Scientist: A phenylalanine sits on a helix of our target, AMV023 from Betaentomopoxvirus, with arginines nearby. Facing it is a 71-residue minibinder.

The target sequence is: MENVTFKKIVGKTRQVFFRSDGLKNNCLAISIIINEVCKKYNIKCNIIRKYISEDNIKFYNHFVVTNGKEEYDTTLIPSNFIYDKIPYINNLSEKDQEYESKLYEEYCLYCDGKLDNFINKIKYKYIDKIFLLLN

The starting binder is: MSKYERRKEKTIKKAAKKFGVSESVIREIFNFIESLIEDPYNSSEILAMSVAEAKKFGVSRSAVIELMDFF

Modelled complex:
Amino acid sequence: MENVTFKKIVGKTRQVFFRSDGLKNNCLAISIIINEVCKKYNIKCNIIRKYISEDNIKFYNHFVVTNGKEEYDTTLIPSNFIYDKIPYINNLSEKDQEYESKLYEEYCLYCDGKLDNFINKIKYKYIDKIFLLLN
Amino acid sequence: MSKYERRKEKTIKKAAKKFGVSESVIREIFNFIESLIEDPYNSSEILAMSVAEAKKFGVSRSAVIELMDFF
Repeated sequence: MENVTFKKIVGKTRQVFFRSDGLKNNCLAISIIINEVCKKYNIKCNIIRKYISEDNIKFYNHFVVTNGKEEYDTTLIPSNFIYDKIPYINNLSEKDQEYESKLYEEYCLYCDGKLDNFINKIKYKYIDKIFLLLN
Repeated sequence: MSKYERRKEKTIKKAAKKFGVSESVIREIFNFIESLIEDPYNSSEILAMSVAEAKKFGVSRSAVIELMDFF
């Protein structure tokens, strides 16, 4: 069995999501799964929130993963997004605030016990397939 | 044929009509996109690769990016 690396975990997790639910709009779920898989292999993983825009007008939360040395996208974000220079916080439009509030509301529900249920559902649905691809 | 392969073939036919290119060209672009999934790249790498792929097949860069939306 080949050594499991951070990059390999990222790639195989993305492969499983790509073939089931798709990558788009799943950056946080993919990040959470990568983090859970990394824990199993004692590989350092942090989830980083980025604030991205494709037009410098509308900004979105985006989640990526890092081990402290490497940083990888969890989706196929086009390179015309402003990825490395994220204006913080004070430029959110009303629509971006509404979207973030809805996503955050879903997280607050998950944090009140649903996050563990969400993680468990993802574990049962995806993690065995990811482990299979890692061997 | 698997579920994924049927979905891929349907998408190839739709994209060929939308962008006015052959299904063969769309398949080559899909092969490129599929390679990006297993070997994750940063945004600058994806940009350069997408520009090169678009030029290779005579399609717009936005067409390549739109096809990424399938995934």

Colleague: That is the target's Phe18. All the structures and binding changes we discuss come from a computational model's assessment of each variant's interface, not from measurement.

Scientist: If we swap in E38Q, does the binder hold the target any differently?

Colleague: Not really; predicted binding is about the same. In the binder's second helix, glutamine rests against target Gln15 just as Glu38 does, so that contact seems not to need a charge.

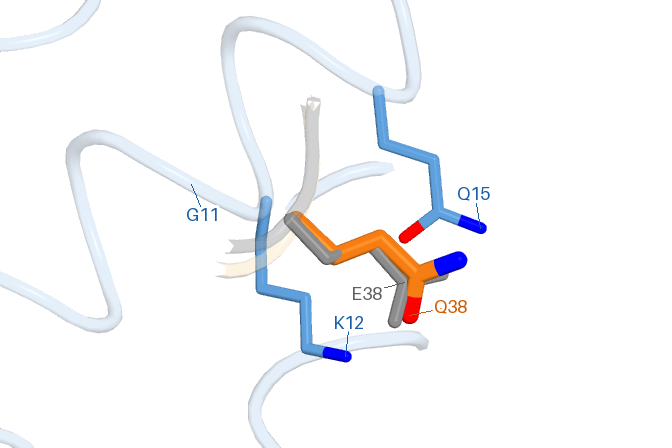
E38Q beside target Gly11, Lys12 and Gln15, with the old side chain gray, the new one orange and target residues blue. Dashes in these pictures mark polar contacts in a single prediction; some don't hold up in repeat predictions, and the text doesn't count them.

Scientist: Is S43L bad news for binding?

Colleague: No, the prediction is neutral. Ser43, in the binder's third helix, lies against target Ser79, while leucine meets target Ile77 instead. That more hydrophobic pairing brings no evident advantage.

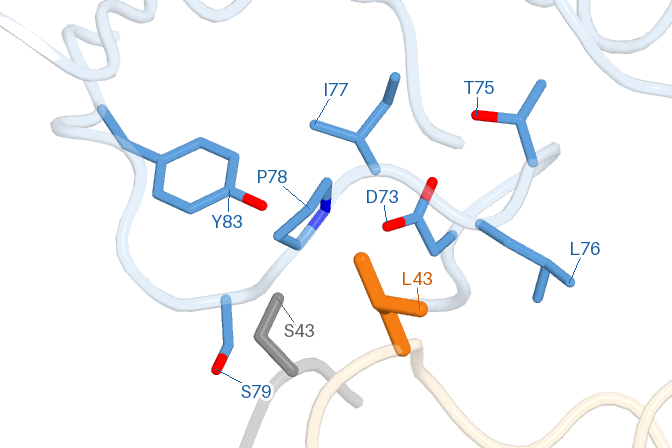
S43L with target Leu76, Ile77, Pro78 and Ser79.

Scientist: What happens to binding with L47H?

Colleague: It is expected to stay put. Leu47, also in the binder's third helix, only grazes target Ser79, and histidine only grazes target Asn80. There seems little to gain or lose.

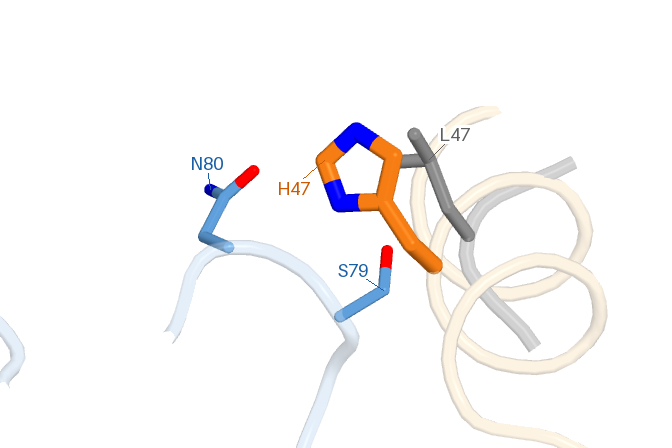
L47H near target Ser79 and Asn80.

Scientist: Does L47N change the binder's hold?

Colleague: Not appreciably, in the model. Asparagine brushes target Pro78, Asn80 and Phe81, again suggesting a peripheral position. Elsewhere, binder Arg7 gains a hydrogen bond to the target's Phe18 backbone, and binder Asp69 loses its salt bridge to target Lys24. The start remains the running best.

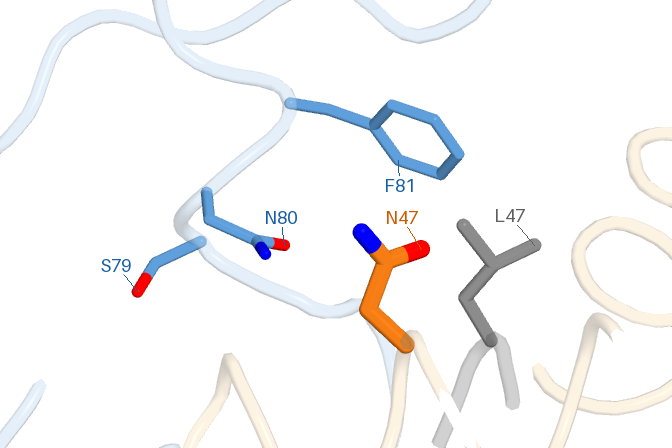
L47N near target Ser79, Asn80 and Phe81.

Scientist: Is R7E together with I37E bad news?

Colleague: Yes, predicted binding suffers. Arg7, in the binder's first helix, only skims target Phe18, but Ile37, in its second, nestles among target Arg14, Gln15, Phe18 and Leu23. Burying a charge there could be costly. However, the model cannot place this candidate reliably, and neither mutation can be blamed alone.

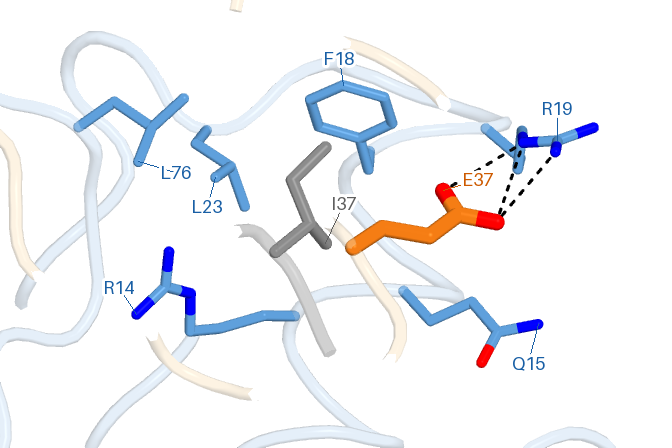
I37E with target Arg14, Gln15, Phe18 and Leu23.

Scientist: What happens to binding with F70E and F71M?

Colleague: It is predicted to rise greatly, making this the running best. Phe70, in the binder's fourth helix, has no lasting partner, whereas glutamate forms a salt bridge with target Lys24. At the binder's tip, Met71 keeps the phenylalanine's contact with target Phe18 and its backbone hydrogen bond to target Leu23, and also reaches target Leu76.

The binder shifts too, with its Tyr4 hydrogen bonding to target Arg19 and its Arg7 to the target's Phe18 backbone. Charge pairing and a flexible hydrophobic side chain may both help, but their effects cannot be separated.

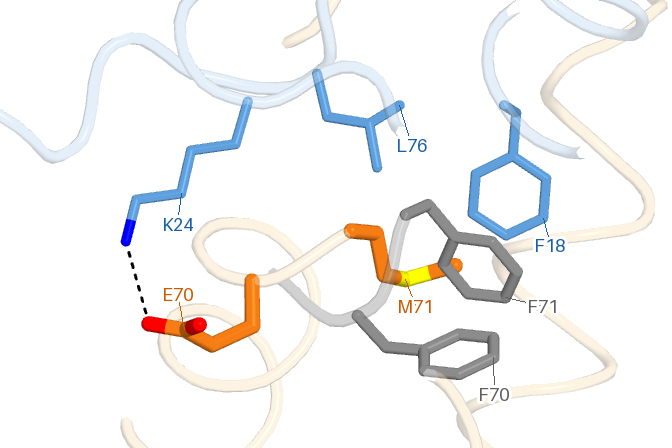
F70E and F71M with target Phe18, Lys24 and Leu76.

Scientist: If we add P40Y and S43F to that, does it hold any differently?

Colleague: Yes, its predicted hold is far weaker. The binder's loop residue Pro40 sits against target Lys7 and Tyr72, while tyrosine scarcely reaches target Arg14. In the shifted pose, binder Ser43 hydrogen bonds to target Asp73 and the Thr75 backbone; phenylalanine touches target Asp73 and Leu76 without those bonds. The two rings may be too bulky here, though either could be responsible.

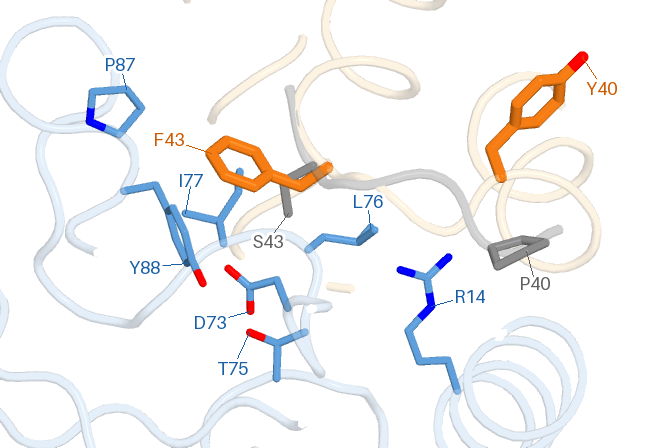
P40Y and S43F with target Arg14, Asp73, Thr75 and Leu76.

Scientist: Is P40G bad news for binding?

Colleague: No, good news: predicted binding rises, and the mutation joins the running best. Glycine trades proline's packing for glancing contact with target Lys7, Val10, Gly11, Arg14 and Tyr72. Binder Tyr41 now settles against target Lys7, and binder Glu38 switches its salt bridge from target Lys12 to Arg19. A smaller, more flexible loop residue may let its neighbours fit better.

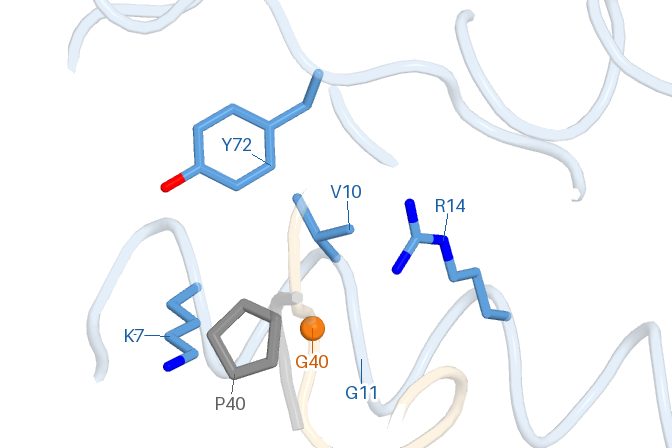
P40G with target Lys7, Val10, Gly11, Arg14 and Tyr72.

Scientist: What does N42K do to binding?

Colleague: It stays about level in the prediction. Asn42, in the same binder loop, hydrogen bonds to the target's Glu71 backbone and Tyr88. Lysine replaces those bonds with a salt bridge to target Glu70 and still leans on target Tyr72. It looks like an even trade, and asparagine stays.

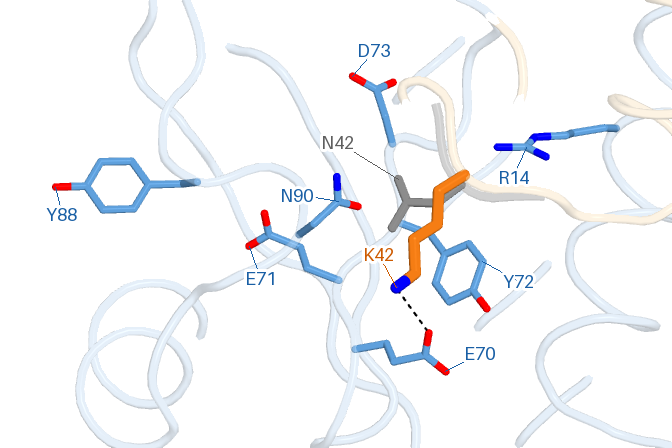
N42K with target Glu70, Glu71, Tyr72 and Tyr88.

Scientist: With I37L swapped in, is the hold any different?

Colleague: Not really, by the prediction. Leucine keeps isoleucine's backbone hydrogen bond to target Arg14 and its packing with target Arg14, Leu23 and Leu76, and adds Phe18. This patch seems to accept either hydrophobic shape. Binder Asp69 also lets go of target Ser79, and the candidate is not kept.

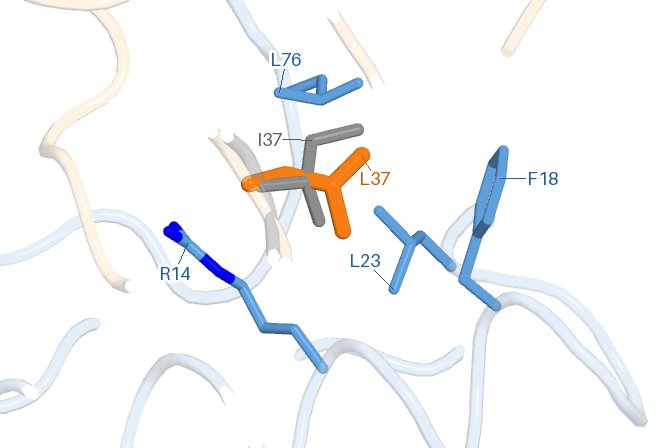
I37L among target Arg14, Phe18, Leu23 and Leu76.

Scientist: Does D69S hurt binding?

Colleague: Yes, computed binding falls. Asp69, in the binder's fourth helix, rests on target Ser79 and hydrogen bonds to its backbone, while serine merely brushes target Lys24. The previous candidate loses those Ser79 contacts without penalty, so they cannot be the whole explanation. Removing a negative charge near that lysine may matter.

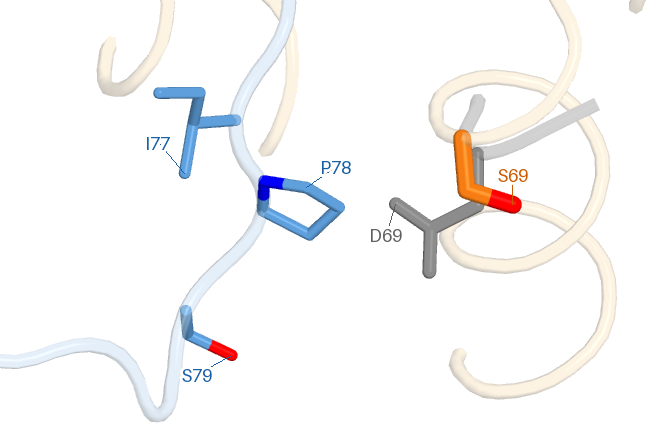
D69S beside target Ile77, Pro78 and Ser79.

Scientist: What happens with F30Y?

Colleague: Binding is expected to stay put. In the binder's second helix, either ring lies against target Phe18. The added hydroxyl finds no new partner on the target, and the binder keeps Phe30.

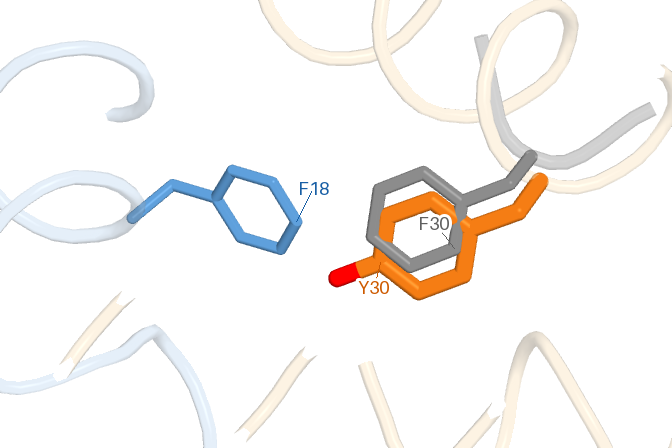
F30Y beside target Phe18.

Scientist: Do D69Q and M71V together alter the hold?

Colleague: Yes, the modelled hold weakens sharply. Glutamine gives up aspartate's contacts with target Ser79 and only skims target Lys24 and Pro78. Valine keeps target Phe18 and makes backbone hydrogen bonds with target Leu23 and Lys24, but loses methionine's reach to Leu76. Binder Arg7 also loses its bonds to the target backbone. Lost charge and shorter reach may both contribute.

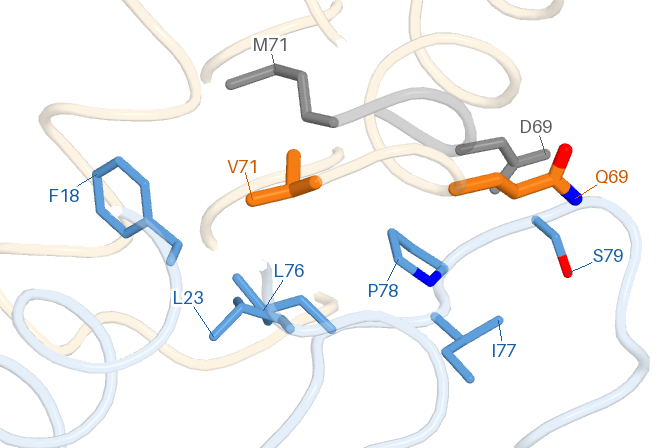
D69Q and M71V with target Phe18, Leu23, Leu76 and Ser79.

Scientist: Is pairing I37L with N42P bad news?

Colleague: No, it is predicted to be neutral, and neither is carried forward. Leucine again adds contact with target Phe18. Proline stays against target Tyr72 but lacks asparagine's hydrogen bonds, which suggests those bonds are dispensable.

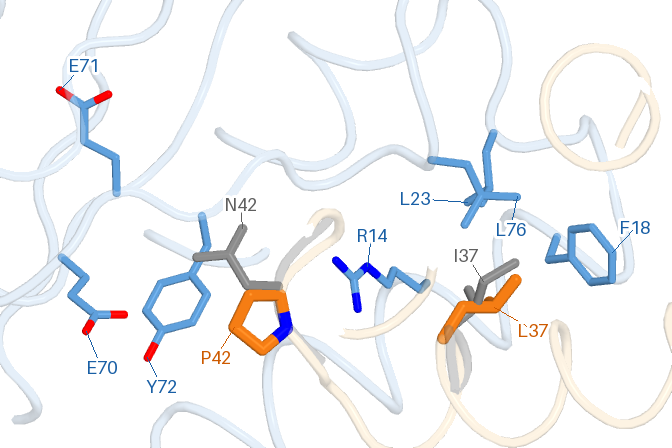
I37L and N42P with target Arg14, Phe18, Leu23 and Tyr72.

Scientist: How does binding respond to E38A?

Colleague: It hardly moves in the model. Alanine still touches target Gln15 but cannot form glutamate's salt bridge with target Arg19. Binder Glu34 also pairs with that arginine, which may cushion the loss. The running best is unchanged.

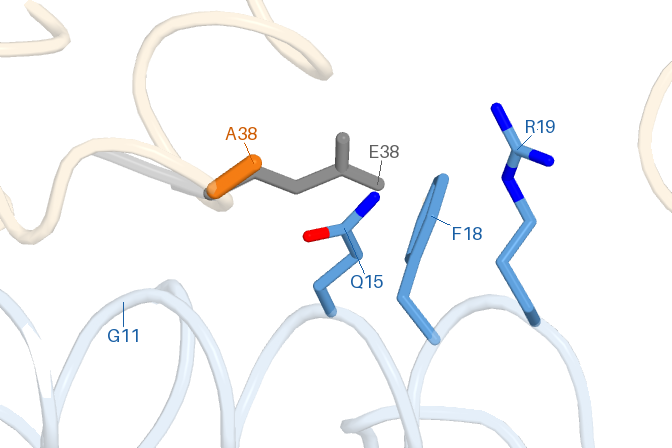
E38A with target Gln15, Phe18 and Arg19.

Scientist: If we swap in Y4E and Y41Q, does the hold change?

Colleague: Yes, it is predicted to be much weaker. Tyr4, in the binder's first helix, lies against target Phe18 and Arg19; glutamate forms a salt bridge with the arginine but leaves the phenylalanine. In the binder's loop, glutamine keeps Tyr41's backbone bond to target Arg14 but loses contact with target Lys7. Aromatic packing may be worth more than the new charge pair, though neither tyrosine is changed alone.

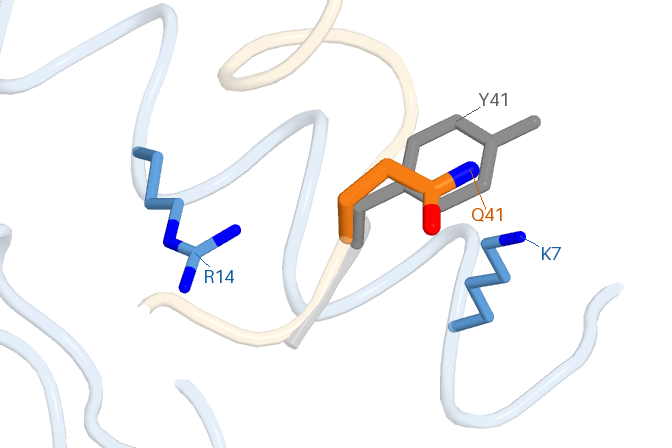
Y41Q with target Lys7 and Arg14.

Scientist: Is N42T bad for binding?

Colleague: No, computed binding is much the same, so asparagine stays. Threonine keeps the contact with target Tyr72 and drops the hydrogen bonds to target Glu71 and Tyr88, as lysine and proline do.

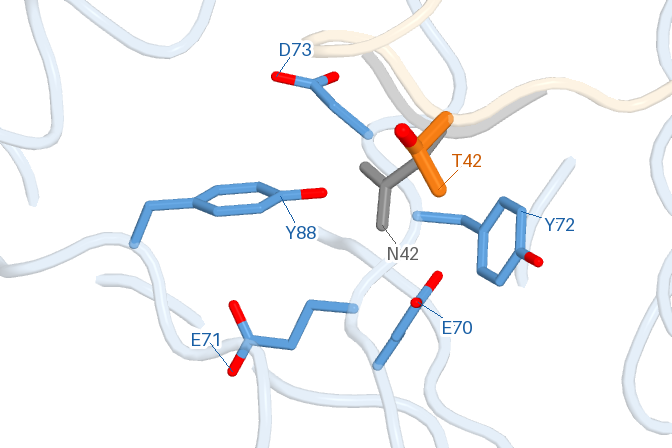
N42T with target Glu71, Tyr72 and Tyr88.

Scientist: What happens to binding with D69T?

Colleague: It is predicted to go down. Like serine, threonine loses aspartate's contacts with target Ser79 and only grazes target Lys24. A hydroxyl seems a poor substitute for the carboxylate here.

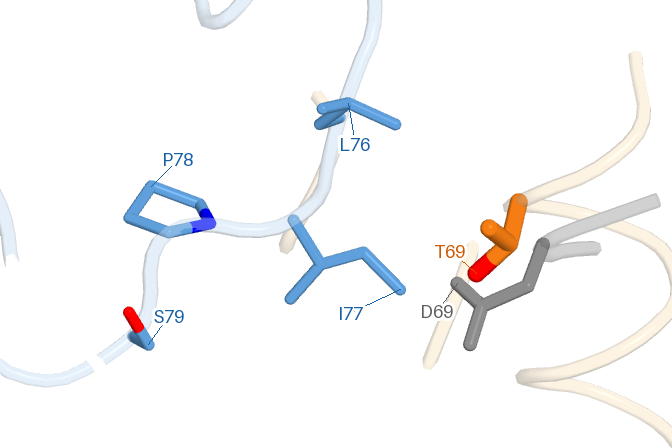
D69T beside target Leu76, Ile77, Pro78 and Ser79.

Scientist: Does the binder hold on any differently with E34M?

Colleague: Yes, its predicted hold weakens. Glu34, in the binder's second helix, touches target Phe18 and forms a salt bridge with target Arg19. Methionine keeps only the Phe18 contact, suggesting the charge matters, although contacts elsewhere also change.

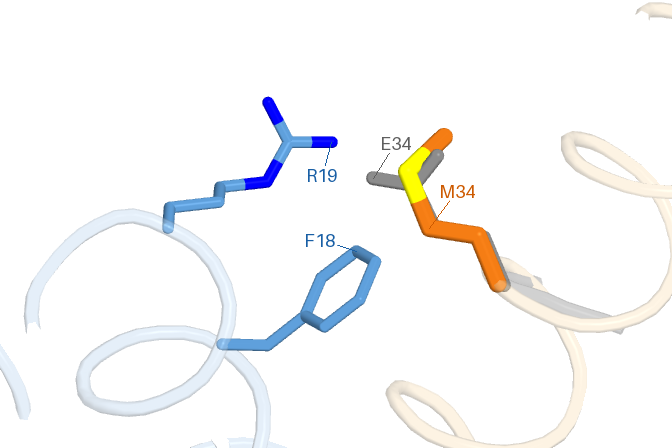
E34M with target Phe18 and Arg19.

Scientist: Which design comes out best overall?

Colleague: The one carrying P40G, F70E and F71M. Its predicted binding is far better than the start's, and its interface is modelled with confidence.

Its sequence is: MSKYERRKEKTIKKAAKKFGVSESVIREIFNFIESLIEDGYNSSEILAMSVAEAKKFGVSRSAVIELMDEM

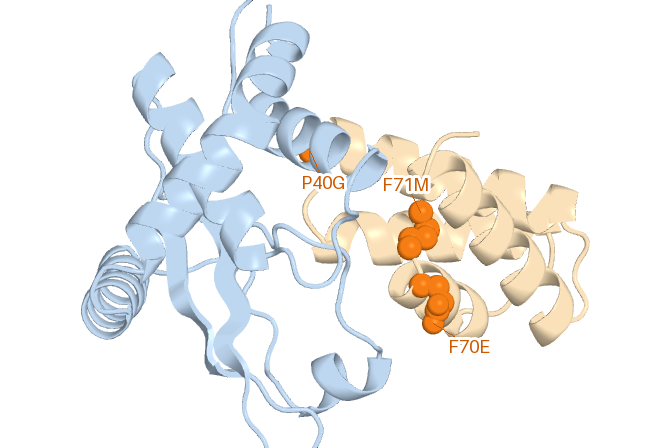
The whole final complex, with the target pale blue, the binder pale orange and the side chains that differ from the start as orange spheres.

Scientist: So what does this target want from a binder?

Colleague: The predictions favor hydrophobic cover for the target's Phe18, Leu23 and Leu76. The binder supplies it with aromatic rings at Tyr4 and Phe30, isoleucine or leucine at position 37, and flexible Met68 and Met71. Around that patch they favor acidic binder residues: Glu34 facing target Arg19, and Asp69 by target Ser79. Binder Glu70 is supported only together with Met71, and its salt bridge does not persist in the final model.

In the binder's loop, they favor glycine at position 40, beside a Tyr41 that lies against target Lys7. Binder positions 38, 42 and 47 tolerate the replacements tried.

They argue against serine or threonine at binder position 69 and methionine at 34. They also disfavor the paired mutations that put glutamates at 7 and 37, put bulky rings at 40 and 43, combine glutamine at 69 with valine at 71, or remove the tyrosines at 4 and 41.